User: What is the target, and where does the binder sit?

Expert: It is TonB from Proteus myxofaciens, a protein that powers transport across the bacterial outer membrane. The site combines an exposed strand with a neighbouring loop and helix. All structures and outcomes here come from prediction, not measurement, and real binding may differ.

User: Here is the target: MGCTHQTTQNTTLEGAINNDNALPLKRPKAIVQPLPGYPVKAYFQKIEGSLNIKFDIDEKGMTQNIRIKESPLIDIFGLEVIKTIEKWRYEPGEPVKDHIVIIEFNMRK

And the starting 68-residue minibinder, our first template: MTRIRVTMTEERFRRYTRRAERRIRELREQGLSAREAGEAYIREAEEAPDEPGLGDFARYWVYVNIFN

Predicted complex (target, then binder):
């Protein structure tokens, strides 16, 4: 009877996921997270939309390697988003790579 | 994945305008020239911790009303 260990192997990995805790654990927790402003030019031009931003969080909780998914909206929103995310700080000790944030700029709903 | 929604309301826009007007007046009363007051206000606004977009607003407002 010692199939143990093995049997399941085959399955796994494909589905595996392995682990249900693949759900993470926790989302990274921001401790300083100022919100971006709506750029005034975009406000007057009535431009809305979203940017998809990816960045790493280092061991000290600081943001690194901020990247914005290609979008025509980078010209009007990108600088404000980058400047803002550079100020974000997360709990230290739980580094994360490739964390994704979507920032959606909407006029009044 | 985190989603953050950013809006600008007319009320916040007016509040930022009144803030700029009041602060520039205070700086001019302290003896700063219009240009110096505008530059100082932009720096203050960029460092304000709890007002989203105040720095961008201040650059717009000062350019239009002071540097024109």
């Amino acid at each position: 009877m010692g199939c143990t260990h093995q049997t399941t192997q085959n399955t796994t990995l494909e589905g595996a996921i392995n682990n249900d805790n693949a759900l993470p654990l926790k989302r990274p927790k921001a401790i300083v997270q100022p919100l971006p402003g709506y750029p005034v030019k975009a406000y007057f031009q009535k431009i809305e939309g979203s940017l998809n931003i990816k960045f790493d969080i280092d061991e000290k909780g600081m943001t690194q390697n901020i990247r914005i998914k290609e979008s025509p909206l980078i010209d009007i929103f990108g600088l404000e988003v980058i400047k803002t995310i550079e100020k974000w700080r997360y709990e230290p000790g739980e580094p994360v790579k490739d964390h994704i944030v979507i920032i959606e700029f909407n006029m009044r709903k | 994945m985190t989603r953050i929604r950013v809006t600008m309301t007319e009320e916040r826009f007016r509040r930022y305008t009144r803030r700029a007007e009041r602060r520039i007046r205070e700086l001019r009363e302290q003896g700063l020239s219009a240009r110096e007051a505008g530059e100082a206000y932009i720096r203050e606004a960029e460092e304000a911790p709890d007002e989203p977009g105040l720095g961008d607003f201040a650059r717009y407002w000062v350019y239009v009303n002071i540097f024109n």

How do they meet?

Expert: The binder's first strand pairs with the target's through backbone hydrogen bonds, from T2, I4 and V6 to target I100, I102, E104 and N106. Binder F13, F57 and Y60 cover the target helix around V40, Y43 and F44.

User: How does the candidate M8->F + P52->K fare?

Expert: It ranks worse. Both sit in binder loops, M8 against target Y38 and Y43, P52 grazing target L35 to G37. No reliable placement emerges, so neither mutation can be singled out.

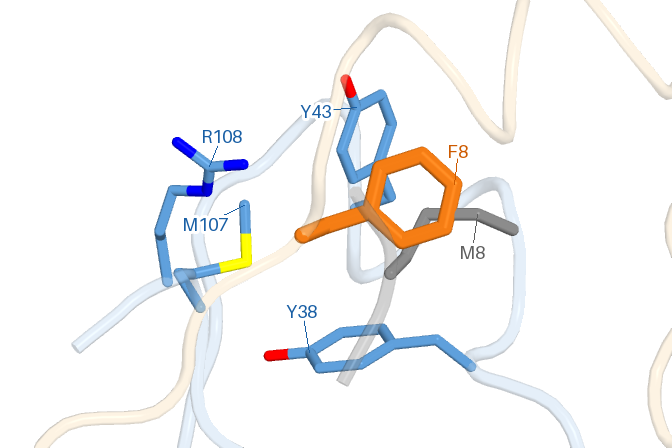
M8->F overlaid on the earlier pose near target Y38 and Y43, with the old side chain gray, the new orange and target residues blue. Only one of the repeated predictions is pictured each time, with dashes for its possible hydrogen bonds; a bond that most other predictions lack is treated as absent in the text.

User: And E46->Y?

Expert: That is expected to reduce affinity. E46, in the binder's second helix, lightly touches target K87. The new docking is uncertain, but losing a negative charge beside lysine may hurt.

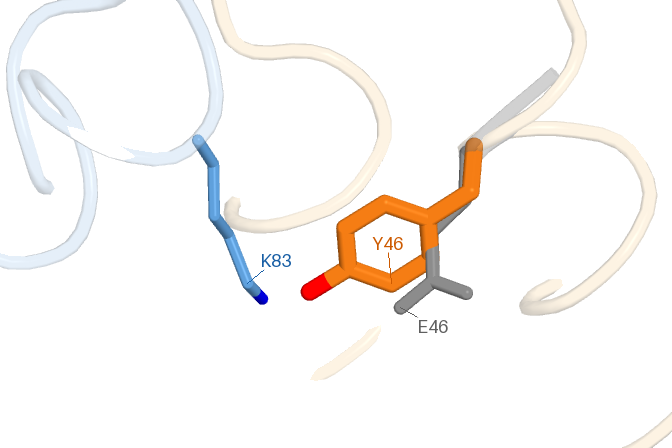
E46->Y overlaid on the earlier pose, with target K83.

User: What about R5->S + F13->M?

Expert: The pair is predicted to be tolerated, with little change, so the template stays. On the strand, S5 trades a salt bridge to target E104 for a hydrogen bond to target N106, while binder R3 takes over E104, perhaps compensating. Methionine, also hydrophobic, keeps position 13 against target Y43 and F44.

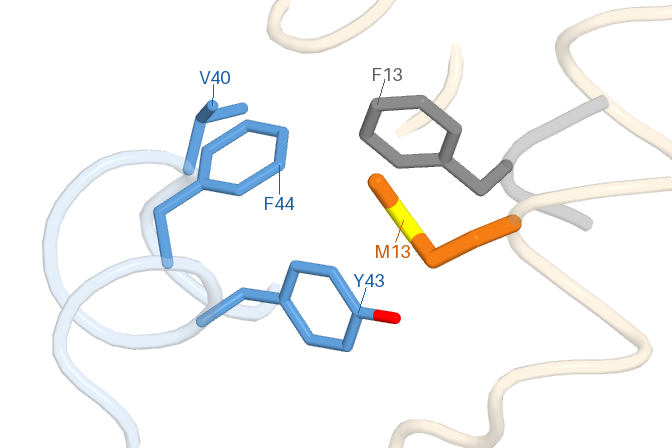
F13->M beside target V40, Y43 and F44.

User: What does T2->S + P49->L do?

Expert: It brings a predicted gain and becomes the template. S2 keeps the backbone bonds to target I100 and I102, and loop position 49 has no consistent contact before or after. Binder M8 adds backbone bonds to target N106 and R108, possibly extending the pairing, though neither mutation is isolated.

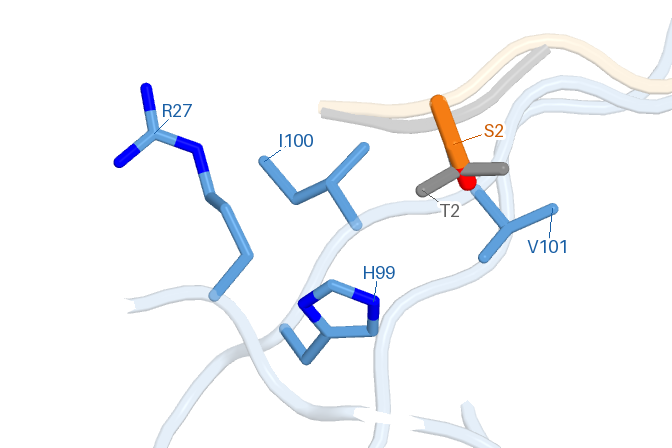
T2->S near target H99, I100 and V101.

User: M1->W + Y60->V?

Expert: This candidate ranks far worse. M1 lay against target I100 and I102, and Y60, in the third helix, covered target V40 and F44. With no trustworthy pose, I can only suggest that valine is too short or tryptophan too bulky.

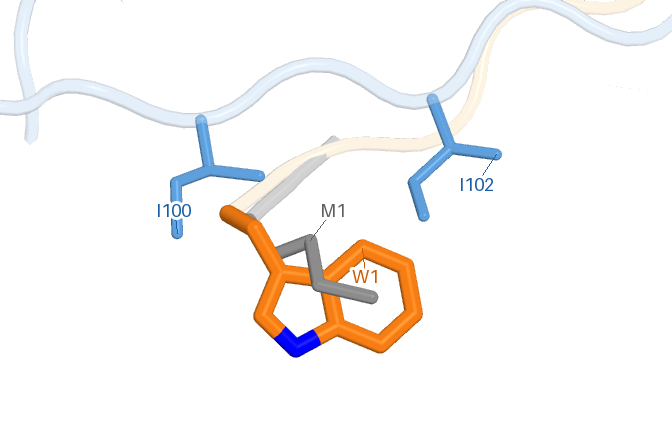
M1->W beside target I100 and I102.

User: How about E10->L?

Expert: A large predicted loss. E10, in the first helix, only brushes target Y43, and the mutant has no dependable placement. So faint a contact does not explain the drop.

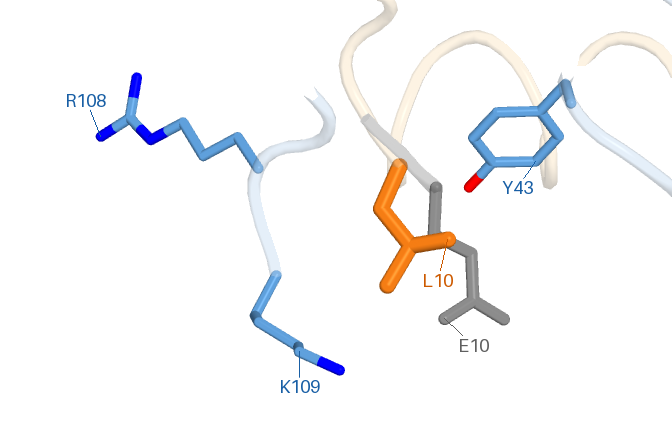
E10->L with target Y43, R108 and K109.

User: And T7->S?

Expert: It is expected to enhance affinity and is carried forward. This loop residue stops leaning on target R108 and instead skims target Y38, N106 and K109. Binder M8 loses its extra backbone bonds, while V6 regains target G37 and E46 hydrogen-bonds to target K87. Dropping a methyl may let the strand settle differently.

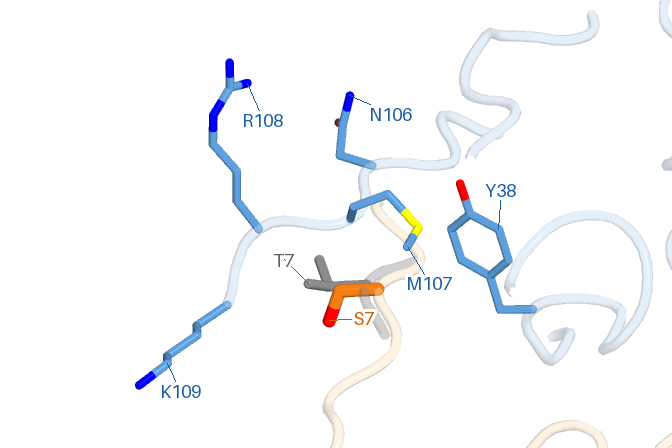
T7->S among target Y38, N106, R108 and K109.

User: What happens with R5->F + Y60->D?

Expert: The pair is predicted to be severely damaging, and its docking is unresolved. Phenylalanine cannot keep the salt bridge to target E104, and aspartate puts charge where tyrosine covered the hydrophobic target V40 and F44. Either could contribute.

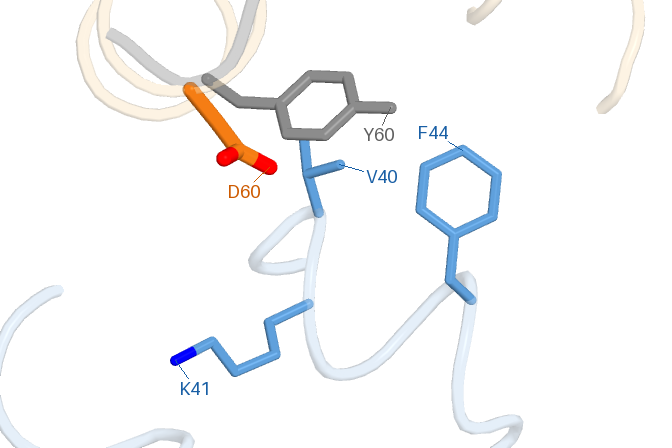
Y60->D overlaid on the earlier pose, with target V40, K41 and F44.

User: M8->I + L49->E?

Expert: That ranks worse. I8 keeps target Y38 and Y43 and adds M107, but E49 gives up the contact leucine had developed with target P34. The binder shifts, its third helix gaining contact with target F44 as F13 loses it. New contacts need not mean a better fit.

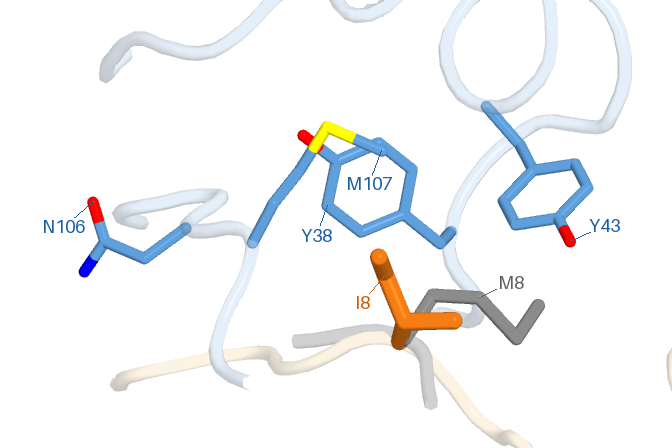
M8->I beside target Y38, Y43 and M107.

User: What about V6->L + F57->Y?

Expert: Expect sharply reduced affinity. V6 nestles among target P36, G37, Y38 and F105, and F57 rests on target V40. No credible pose remains. Leucine may overfill the hollow, though tyrosine's added hydroxyl could also matter.

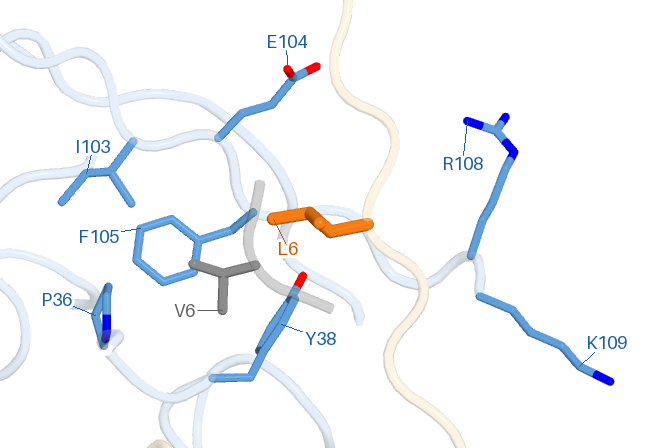
V6->L overlaid on the earlier pose, near target P36, Y38 and F105.

User: And A48->D?

Expert: It ranks far worse. Loop residue A48 grazes target K87, whereas aspartate finds no lasting partner, and binder E46 loses its hydrogen bond to K87. The charge may disturb the loop, but the contacts hardly explain so large an effect.

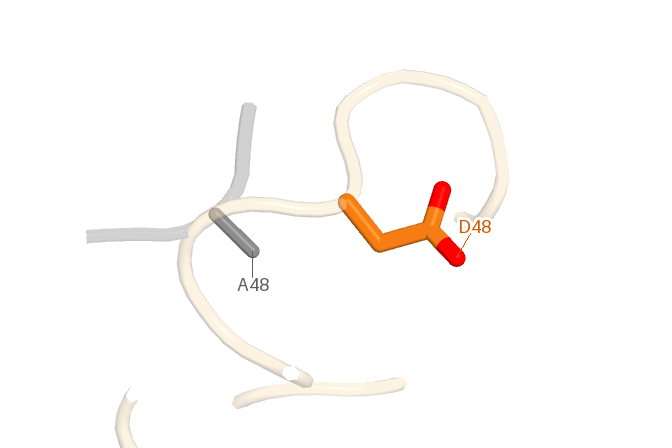
A48->D, with no target residue near enough to draw.

User: How does S2->E + L49->P do?

Expert: The predicted loss is large, with no clear placement. Glutamate brings charge to the strand paired with target I100 and I102, while restoring proline removes the leucine that met target P34. Their effects cannot be separated.

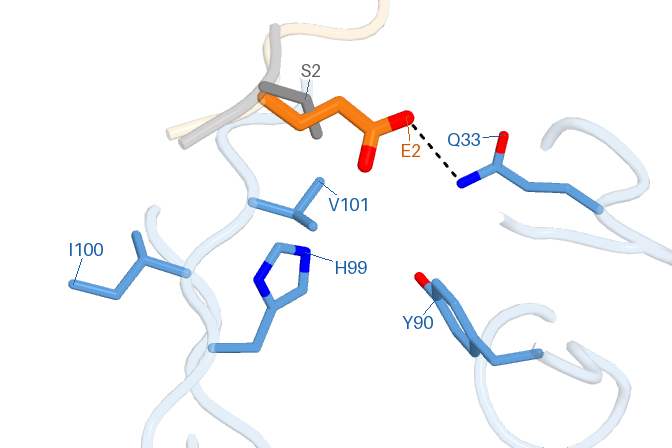
S2->E near target H99, I100 and V101.

User: V6->T?

Expert: This is predicted to be very damaging. The pose becomes uncertain, but threonine is nearly valine's shape, which suggests that the hollow by target P36 and F105 disfavors a hydroxyl.

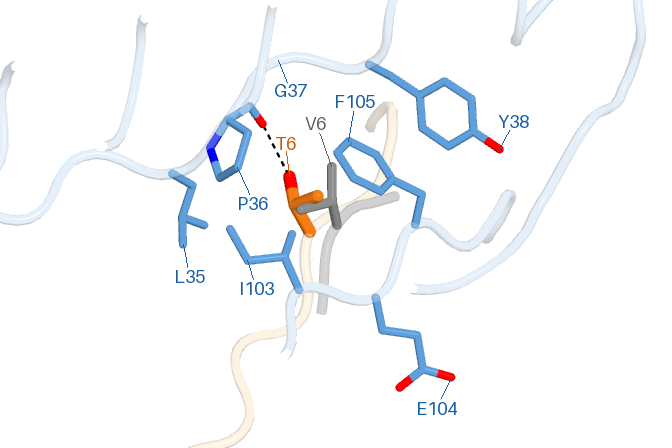
V6->T among target P36, G37, Y38 and F105.

User: What about E10->P + F57->T?

Expert: The pair is predicted to be advantageous and becomes the template. P10 still only brushes target Y43. T57 retains just a light touch on target V40, which binder D56 now lies against, and the E46 bond to target K87 goes. Proline may steady the start of the first helix, but either mutation could be responsible.

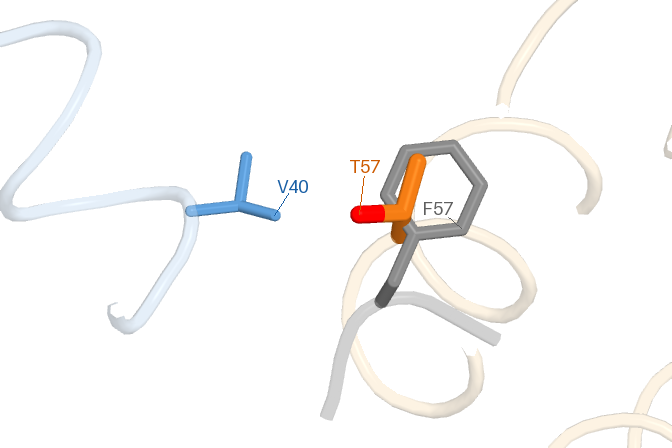
F57->T beside target V40.

User: S2->N + I4->R?

Expert: This candidate ranks much worse. N2 loses the backbone bond to target I100. R4 keeps its strand pairing but leaves target W88 and V101 for Q33, L35 and I103, hydrogen-bonding to Q33. That probably compensates poorly for lost hydrophobic packing, though the frayed strand end may share the blame.

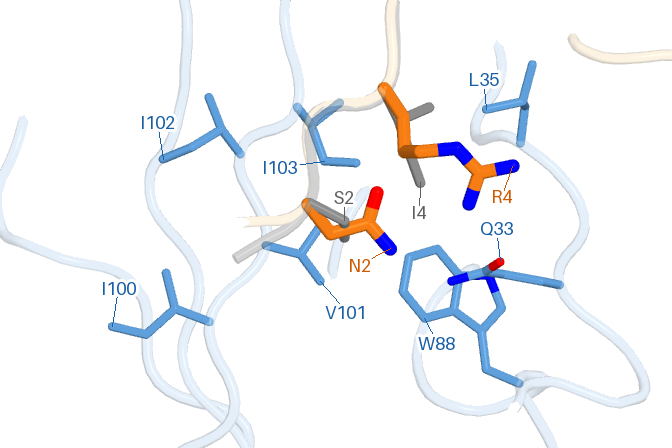
I4->R and S2->N with target Q33, L35, W88 and I100.

User: And V6->T + W61->Y?

Expert: Another large predicted loss. The binder shifts, and T6 keeps only target Y38, losing its backbone bonds to target E104 and N106. Position 61, in the third helix, has no regular target contact either way, so suspicion falls mainly on threonine.

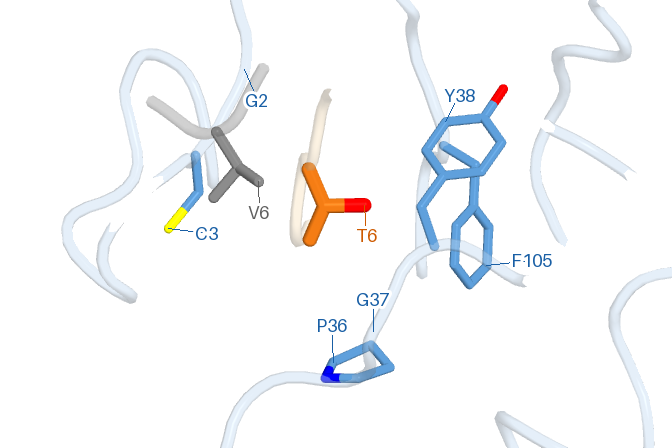
V6->T near target P36, Y38 and F105, with the old binder overlaid on the new pose.

User: What does S7->T do?

Expert: It ranks about the same, so serine stays. Both skim target Y38 and N106, and threonine also grazes K109. Serine's earlier advantage seems to depend on the surrounding design.

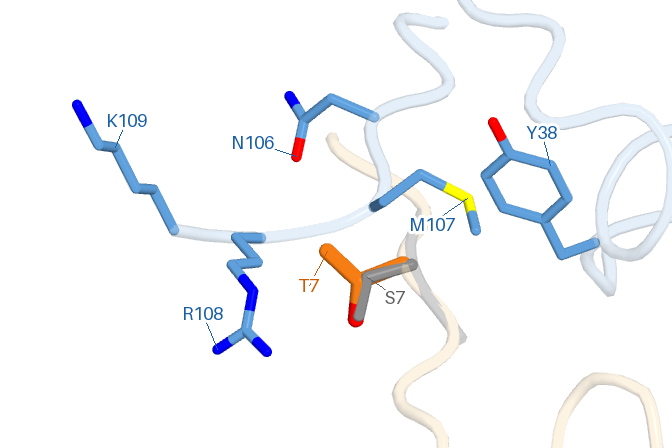
S7->T near target Y38, N106 and K109.

User: And V6->T alone on this template?

Expert: It is expected to reduce affinity. T6 keeps the strand pairing and hydrogen-bonds to the backbone of target P36, but no longer packs against target G37 and Y38. Even with a partner, the hydroxyl appears a poor substitute for a methyl.

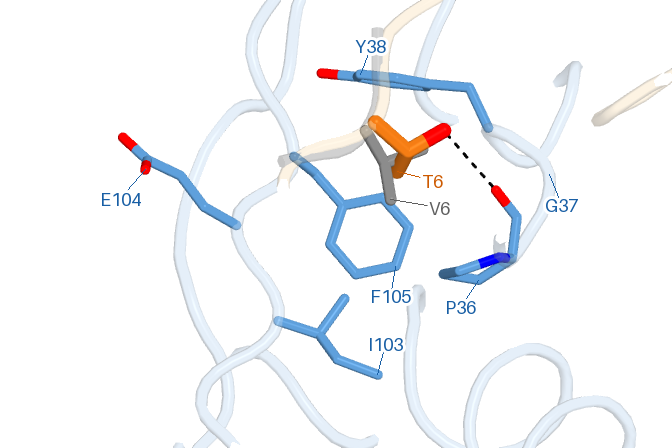
V6->T beside target P36, G37, Y38 and F105.

User: How about I4->Q?

Expert: That is predicted to be highly damaging, and the binder cannot be placed reliably. Isoleucine sat against target W88 and V101. As with arginine, a polar side chain seems ill suited to that greasy surface.

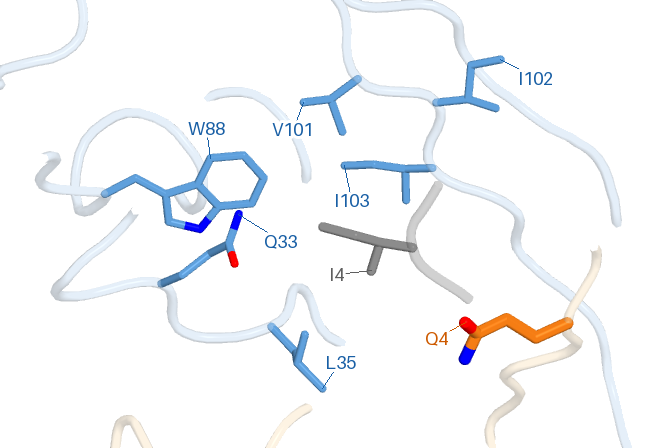
I4->Q overlaid on the earlier pose, near target W88 and V101.

User: Which design comes out best overall?

Expert: The one carrying T2->S + T7->S + E10->P + P49->L + F57->T. It ranks far better than the start, with a confidently predicted interface: MSRIRVSMTPERFRRYTRRAERRIRELREQGLSAREAGEAYIREAEEALDEPGLGDTARYWVYVNIFN

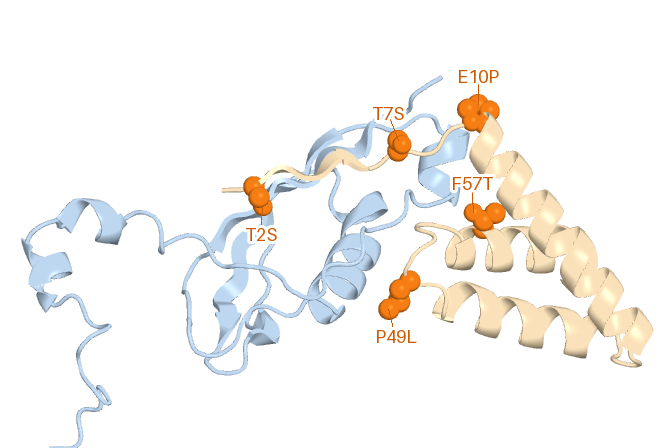
The final complex, target pale blue and binder pale orange, with side chains that differ from the start as orange spheres.

User: So what does this target want from a binder?

Expert: The predictions favor a strand paired along target I100 to N106, anchored by two hydrophobic side chains: isoleucine at binder position 4, against target W88 and V101, and valine at 6, among target P36 to Y38 and F105. Polar replacements at either fare badly.

They also favor hydrophobic cover for target Y38, V40, Y43 and F44, supplied by binder M8, F13 and Y60, although the evidence there comes from paired mutations. Position 13 can accept methionine, and 57 need not be aromatic. Serine at 2 and leucine at 49 arrive together in a predicted gain, and either serine or threonine suits 7 in the final design. Away from the anchors, the predictions argue against leucine at 10, tyrosine at 46 and aspartate at 48, even though those positions have little contact with the target.